# Tuning a nanobody against human TLR5

The starting design is a 122-residue nanobody modelled with all three CDR loops against a domain of human Toll-like receptor 5 (TLR5).

Target sequence: YKYDAYLCFSSKDFTWVQNALLKHLDTQYSDQNRFNLCFEERDFVPGENRIANIQDAIWNSRKIVCLVSRHFLRDGWCLEAFSYAQGRCLSDLNSALIMVVVGSLSQYQLMKHQSIRGFVQKQQYLRWPEDLQDVGWFLHKLSQQI

Starting nanobody: EVQLVESGGGLVQPGGSLRLSCAASGFTFSDYAMGWFRQAPGQEREFVALISWSGGSTDYSDSAKGRFTISRDNAKNTVYLQMNSLKPEDTGVYFCAATEYIWDSSGTYDYWGQGTQVTVSS

Backbone model:
């Protein structure tokens, strides 16, 4: 695989993703970090079809990490990427898709969205912690799943 | 329209106390973590305190720890900062801020208030 993980998130979340995840995980942010990550704002080919870029990122990445916020759930491209990544996981018989819930989204609110409902029903997701003291532990746990 | 309106600032002597309030409207308050920041003249804005959306978790800057207490009342859509043992270096404009994310000192906040002036001088 070209990438350890493709990070799928709404562009509205980018500043948070950069500060909370990329600075701690991505090798281009620090050579002490572990992972060669892919994300749209840096790695997508300008002028290419957006669907083609998403599909290439999913197939060229060992893992797909979807950062499910309220912005993600309101973005049709993010939901399409989630659905496409699920199709790959079924084909490979491996769980390559990691779902991370960000913010105060309840299971009831998550269940309203057909694209993610299977993961939500099985409780197959991580929650970004409410307590800042738990962020270090969460990053370690996420790193072990990638 | 989202609005965050701070109040309770003023002039106080060293060692005194103030209670800041921030009234929120235009969004579901209980879905948001809330923070207080301050900015002295000629300085960058700095983190003071934060509280999670449920109120179950708080954090403070080193300068605020032990002297300031952040709290929230989700029924009144209001966040508070109780400031005790005030020092001249606490002088500045205090801003409340709101975010849907787990907050940090890097300023990942969606909404900001206009600020309230706090002046600590003898």
């Amino acid at each position: 695989y070209k990438y350890d993980a493709y990070l799928c998130f709404s562009s509205k979340d980018f500043t948070w993703v950069q500060n909370a995840l990329l600075k701690h995980l991505d090798t281009q942010y620090s050579d002490q970090n572990r992972f060669n990550l892919c994300f749209e704002e840096r790695d997508f080919v300008p002028g290419e079809n957006r669907i083609a870029n998403i599909q290439d990122a999913i197939w060229n990445s060992r893992k797909i990490v979807c950062l499910v916020s309220r912005h993600f759930l309101r973005d049709g491209w993010c939901l399409e990427a989630f659905s496409y990544a699920q199709g790959r996981c079924l084909s490979d018989l491996n769980s390559a898709l990691i779902m991370v819930v960000v913010g105060s989204l309840s299971q009831y609110q998550l269940m309203k969205h057909q694209s993610i409902r299977g993961f939500v029903q099985k409780q197959q997701y991580l929650r970004w912690p409410e307590d800042l003291q738990d962020v270090g532990w969460f990053l370690h746990k996420l790193s072990q799943q990638i | 329209e989202v609005q965050l309106v701070e109040s309770g600032g003023g002039l106080v002597q060293p060692g005194g106390s103030l209670r800041l309030s921030c009234a929120a409207s235009g969004f579901t308050f209980s879905d948001y973590a809330m923070g207080w920041f301050r900015q002295a003249p000629g300085q960058e804005r700095e983190f003071v305190a934060l509280i999670s959306w449920s109120g179950g978790s708080t954090d403070y800057s080193d300068s605020a720890k032990g002297r300031f207490t952040i709290s929230r009342d989700n029924a009144k859509n209001t966040v508070y900062l109780q400031m005790n043992s005030l020092k001249p270096e606490d002088t500045g404009v205090y801003f409340c801020a709101a975010t849907e994310y787990i907050w940090d000192s890097s300023g990942t906040y969606d909404y900001w208030g206009q600020g309230t002036q706090v002046t600590v001088s003898s």

Numbering runs sequentially along each chain, without an antibody scheme. In CDR1, D31 forms a salt bridge with target R70. In CDR2, S52, W53 and S54 gather around target E130. In CDR3, Y101 rests against target D13, W16 and V102, while I102 meets target E130 and L132.

All structures and outcomes here are computed predictions, untested by experiment. Each variant is built on, and compared with, the best design so far, called the reference. Substitutions are always in the nanobody.

## 1. S57R, T99V and W103Y

S57 hydrogen-bonds to target D131, T99 has no steady contact, and W103 grazes target L132. What do S57R, T99V and W103Y do to complex formation?

It is predicted to be favoured, and this variant becomes the reference. R57 forms a salt bridge with target D131, as does binder E100 with target R70. Y103 lies against target W16, N19 and A20, hydrogen-bonding to N19. Its smaller, hydroxyl-bearing ring may suit that helix, though no substitution can be credited alone.

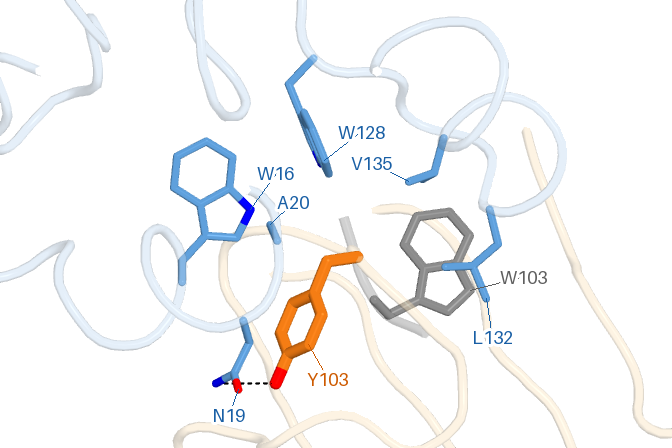
W103Y near target W16, N19, A20 and L132, with the old binder overlaid on the new pose (old side chain gray, new orange, target blue). Each close-up shows one of several predicted models, with close polar atoms joined by dashes; only those that persist from model to model count as bonds in the text.

## 2. R57S and E100S

R57 pairs with target D131, while E100 pairs with target R70 and hydrogen-bonds to H71. How do R57S and E100S alter recognition?

Predicted recognition worsens. S57 hydrogen-bonds to target D131, but S100 only brushes target G103. Losing the salt bridges probably outweighs any relief from removing a negative charge near target D13.

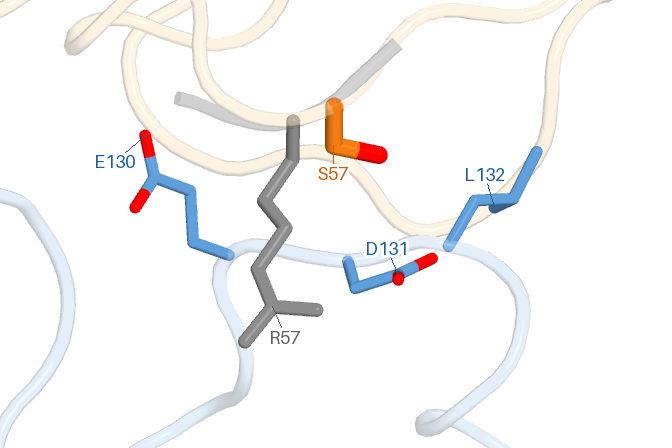
R57S beside target E130, D131 and L132.

## 3. R57S and D104P

R57 sits against target E130 and D131, and D104 hardly reaches target L132. Is binding weaker or stronger with R57S and D104P?

Stronger, the model predicts, and both carry forward. S57 still touches target D131, P104 settles on target L132, and neighbouring CDR3 residues gain contacts. Proline may offer leucine a nonpolar partner, but either substitution could be responsible.

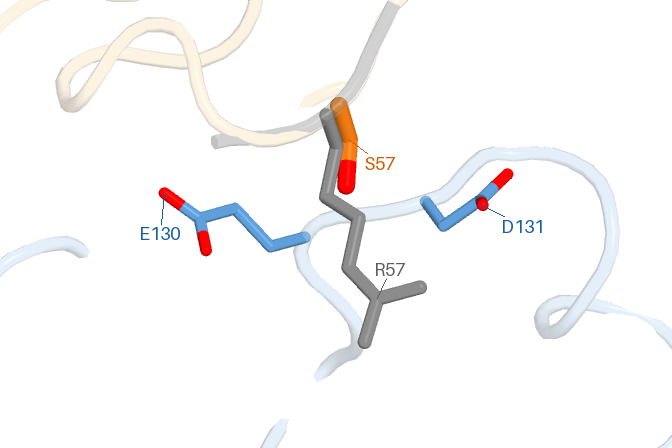
R57S beside target E130 and D131.

## 4. I102R and P104D

I102 lies along target P129 to L132, and P104 also touches L132. Could I102R with P104D weaken the interaction?

Unlikely: it is predicted to stay similar, and the reference stands. R102 keeps a backbone hydrogen bond to target W128 and contact with L132, which D104 only skims. A backbone bond needs no particular side chain, which may explain the tolerance despite losses elsewhere.

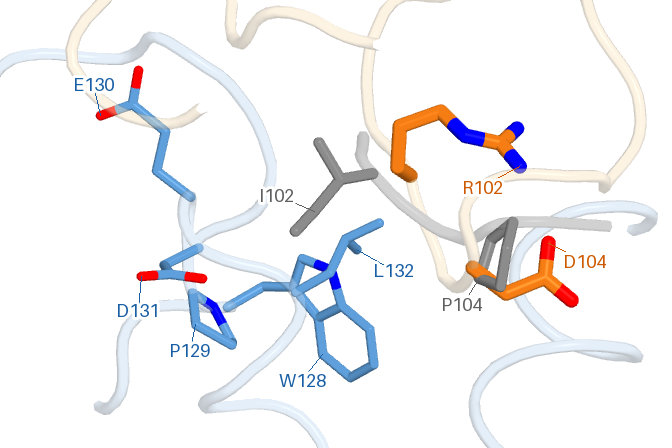
I102R and P104D along target W128 to L132.

## 5. A98R and P104D

A98 has no steady target contact, while P104 leans on target L132. Suppose A98R and P104D go in: what happens to binding?

Predicted binding decreases, so neither is kept. R98 finds no partner, D104 largely loses target L132, and binder Y101 no longer packs against target D13. A bulky arginine at the base of CDR3 may shift the loop.

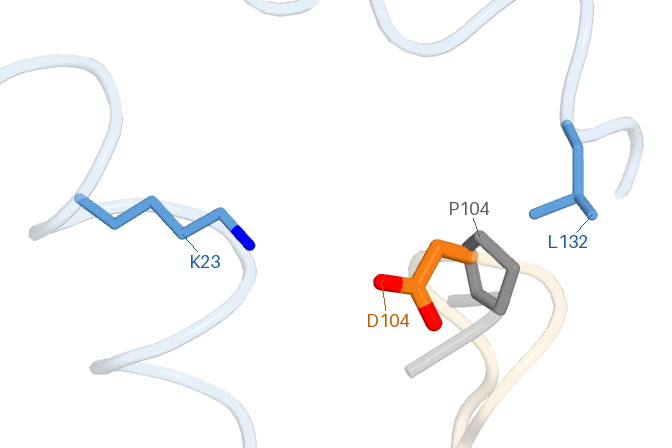
P104D with target K23 and L132.

## 6. A33T and P104D

A33 makes no lasting contact, and P104 still rests on target L132. True or false: with A33T and P104D, the nanobody binds less well than the reference?

False: it is predicted to bind better and becomes the reference. T33 has no steady contact either, and D104 grazes target L132. Binder S57 gains a hydrogen bond to target D131 and Y103 meets target W16, but other packing is lost. The contacts do not clearly explain the gain.

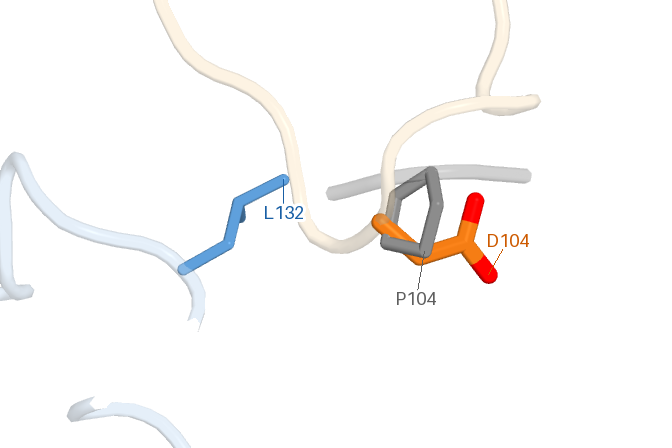
P104D beside target L132.

## 7. T33A and S54R

T33 has no regular partner, whereas S54 hydrogen-bonds to target E130 through both backbone and side chain. What do T33A and S54R mean for complex formation?

It is predicted to be strongly disfavoured. R54 trades those hydrogen bonds for a salt bridge to the same glutamate. A snug serine may suit this carboxylate better than a long, flexible arginine, although T33A could contribute.

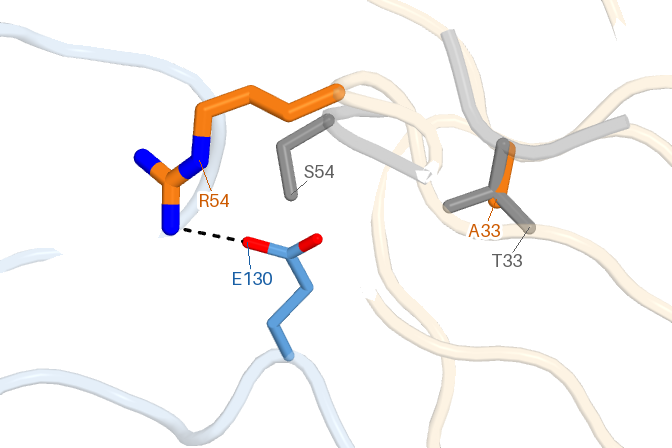
S54R and T33A with target E130.

## 8. S30D and T33A

Neither S30 nor T33 steadily touches the target. How does recognition change with S30D and T33A?

It worsens slightly in the prediction. D30 just brushes target S104, and binder Y101 loses target S69. Since T33A is shared with the previous variant, this milder result suggests that S54R caused much of that larger drop.

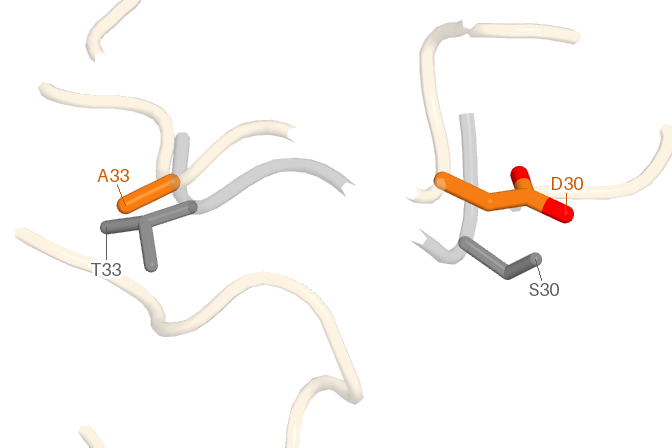
S30D and T33A, with no target residue near enough to draw.

## 9. T33R, V99I and G107E

T33, V99 and G107 all lack steady target contacts. Weaker or stronger with T33R, V99I and G107E?

Far weaker, by prediction, and the nanobody can no longer be placed reliably on the target. Added bulk and charge might disturb the loops, but there are no dependable contacts to identify a cause.

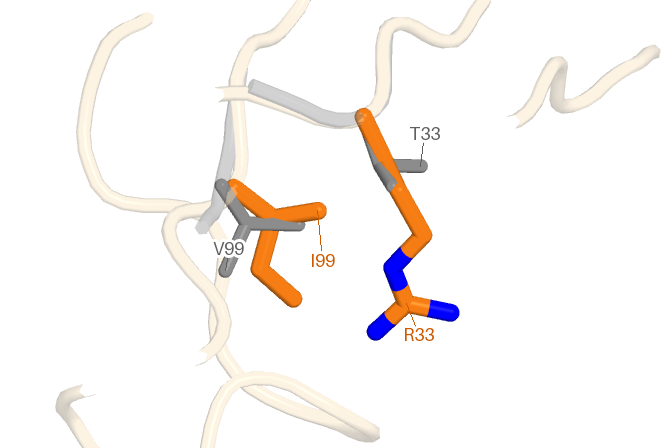
T33R and V99I, with the old binder overlaid on the new pose and no target residue in drawing range.

## 10. T33A and V99P

T33 in CDR1 and V99 early in CDR3 have no lasting hold on the target. Could T33A and V99P weaken the interaction?

Yes, the predicted loss is large, and the binding position becomes uncertain. Proline removes a backbone NH and restricts backbone angles, so it may distort CDR3 just ahead of its contact residues.

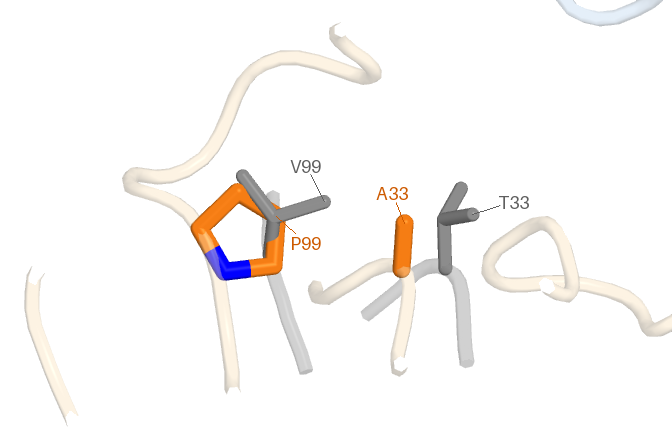
T33A and V99P, with no target residue near enough to draw.

## 11. T33A and W53Y

W53 covers target G103, S104 and E130, while T33 has no steady partner. What happens to binding if T33A and W53Y are introduced?

Computed binding decreases slightly. The smaller Y53 keeps target S104 and E130 but misses G103. Reduced coverage may matter, though T33A could equally account for the dip.

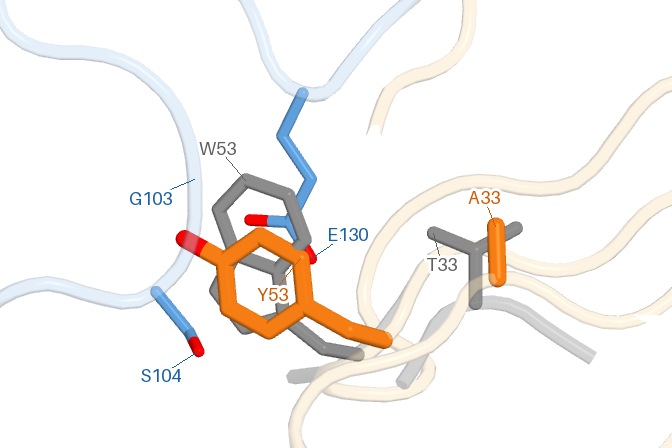
W53Y and T33A with target G103, S104 and E130.

## 12. T33Y, D104E and S105A

T33 lacks a steady contact, and binder D104 and S105 only skim target L132. True or false: T33Y, D104E and S105A leave the nanobody binding less well?

False: predicted binding improves, and all three enter the reference. Y33 hydrogen-bonds to the backbone of target P129 and E130 and packs against E130 and L132. Binder Y103 also gains a hydrogen bond to target H24. E104 and A105 remain peripheral, so tyrosine's reach is the likeliest explanation, though it is not tested alone.

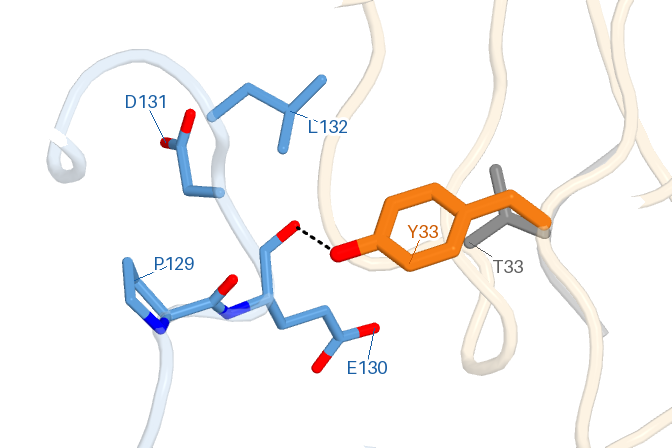
T33Y beside target P129, E130, D131 and L132.

## 13. E104D, S106T and T108L

E104 grazes target L132, while S106 and T108 have no steady contacts. How does complex formation respond to E104D, S106T and T108L?

It is predicted to be slightly disfavoured. L108 reaches target T15, but binder Y103 loses target H24 and V135. The new contact may not repay that loss.

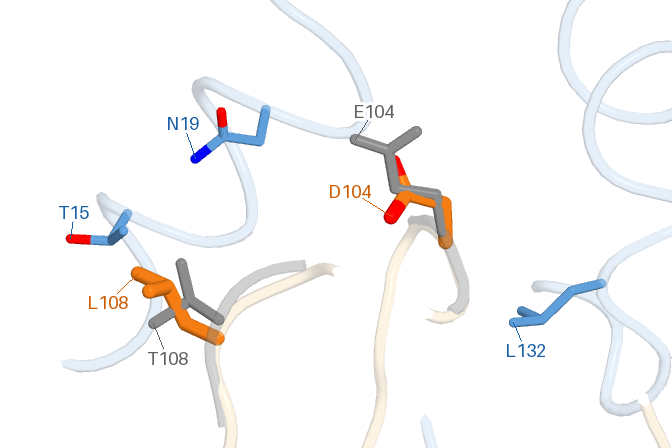
T108L and E104D with target T15, N19 and L132.

## 14. Y33A, E104G and A105S

Y33 holds the target backbone at P129 and E130, while E104 and A105 brush target L132. How do Y33A, E104G and A105S affect recognition?

Predicted recognition worsens sharply, with no reliable placement on the target. Losing tyrosine's ring and hydroxyl plausibly hurts. Yet earlier designs dock with A33, so a more flexible CDR3 with G104 may also contribute.

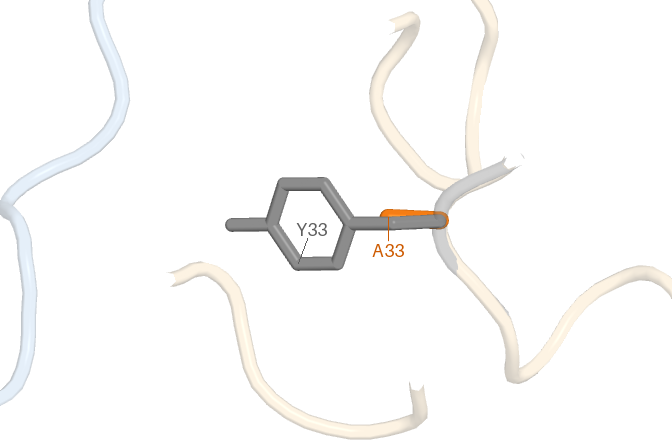
Y33A, with the old binder overlaid on the new pose and no target residue in drawing range.

## 15. I102M

I102 touches target L132 and makes a backbone hydrogen bond to W128. Is binding weaker or stronger with I102M?

Neither: it is predicted to be about the same, and the reference stays. M102 keeps both contacts and adds a backbone hydrogen bond to target W16, while binder Y101 trades target D13 for R70 and H71. Gains and losses seem to cancel.

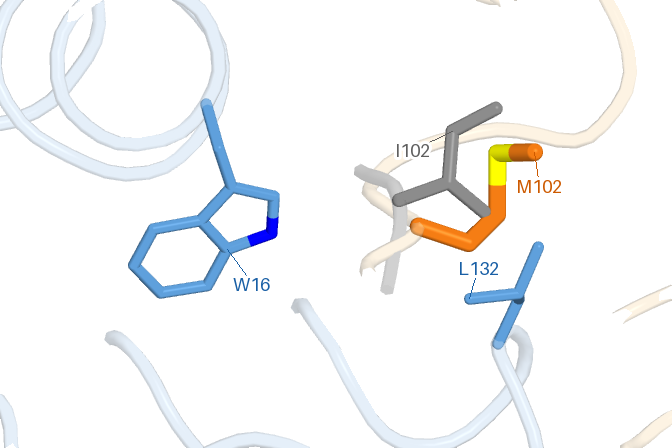
I102M with target W16 and L132.

## 16. S106T and T108E

Neither S106 nor T108 engages the target steadily. Could S106T and T108E weaken the interaction?

Yes, though the predicted loss is slight. E108 scarcely reaches target T15, and binder Y33 loses its hydrogen bond to target P129. S106T also appears in variant 13, so either position could be responsible.

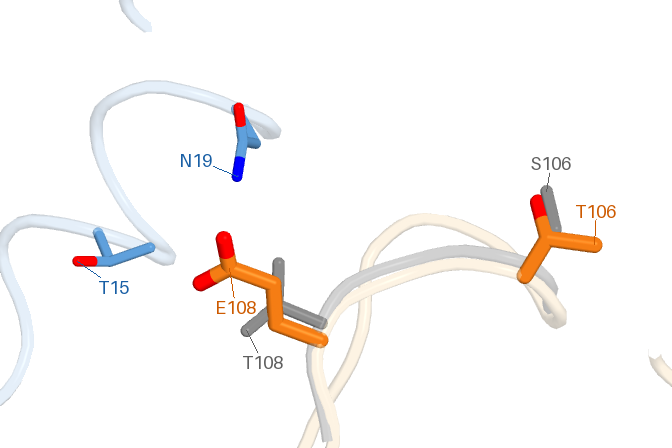
T108E and S106T with target T15 and N19.

## 17. S57R

S57 rests against target D131. What happens to binding with S57R alone?

Predicted binding decreases, so serine stays. R57 packs against target E130 and D131 and forms a salt bridge with D131, so the contacts do not explain the loss. Immobilising and desolvating arginine may cost more than the pairing returns, and variant 1 may improve despite it.

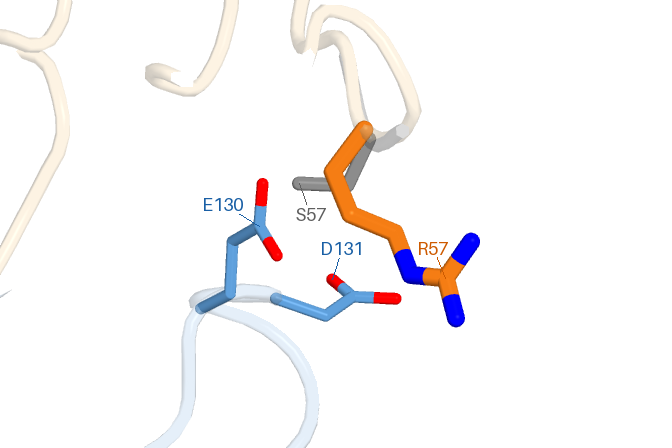
S57R beside target E130 and D131.

## What TLR5 wants from a binder

The best design is variant 12, which carries A33Y, T99V, W103Y, D104E and S105A relative to the start. It is predicted to bind far better than the starting nanobody, with a confidently modelled interface.

Final nanobody: EVQLVESGGGLVQPGGSLRLSCAASGFTFSDYYMGWFRQAPGQEREFVALISWSGGSTDYSDSAKGRFTISRDNAKNTVYLQMNSLKPEDTGVYFCAAVEYIYEASGTYDYWGQGTQVTVSS

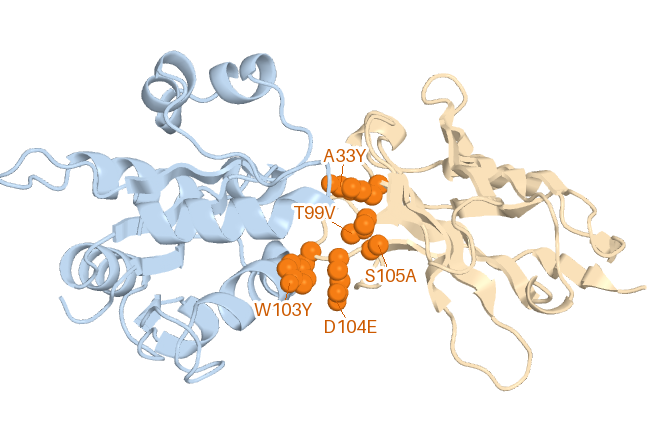
The final complex, with the target pale blue, the nanobody pale orange and side chains that differ from the start as orange spheres.

The predictions favour hydrogen bonds and close packing around the target's P129 to L132 stretch. On the nanobody, that means tyrosine at 33, small serines at 52, 54 and 57, a broad aromatic at 53, and L50 and I102 against target L132. Position 102 also tolerates methionine, which preserves the backbone bond to target W128.

Elsewhere, the favoured design pairs acidic D31 and E100 with target R70. Tyrosines at 101 and 103 combine ring packing with hydrogen bonds to target D13 and H24, respectively.

The predictions discourage answering the target's acidic E130 and D131 with arginine: it hurts on its own at binder position 57 and probably hurts at 54. Variants containing R33, R98, P99, S100 or G104, or changing 106 and 108 together, also fare worse, although those substitutions are seen only in combinations.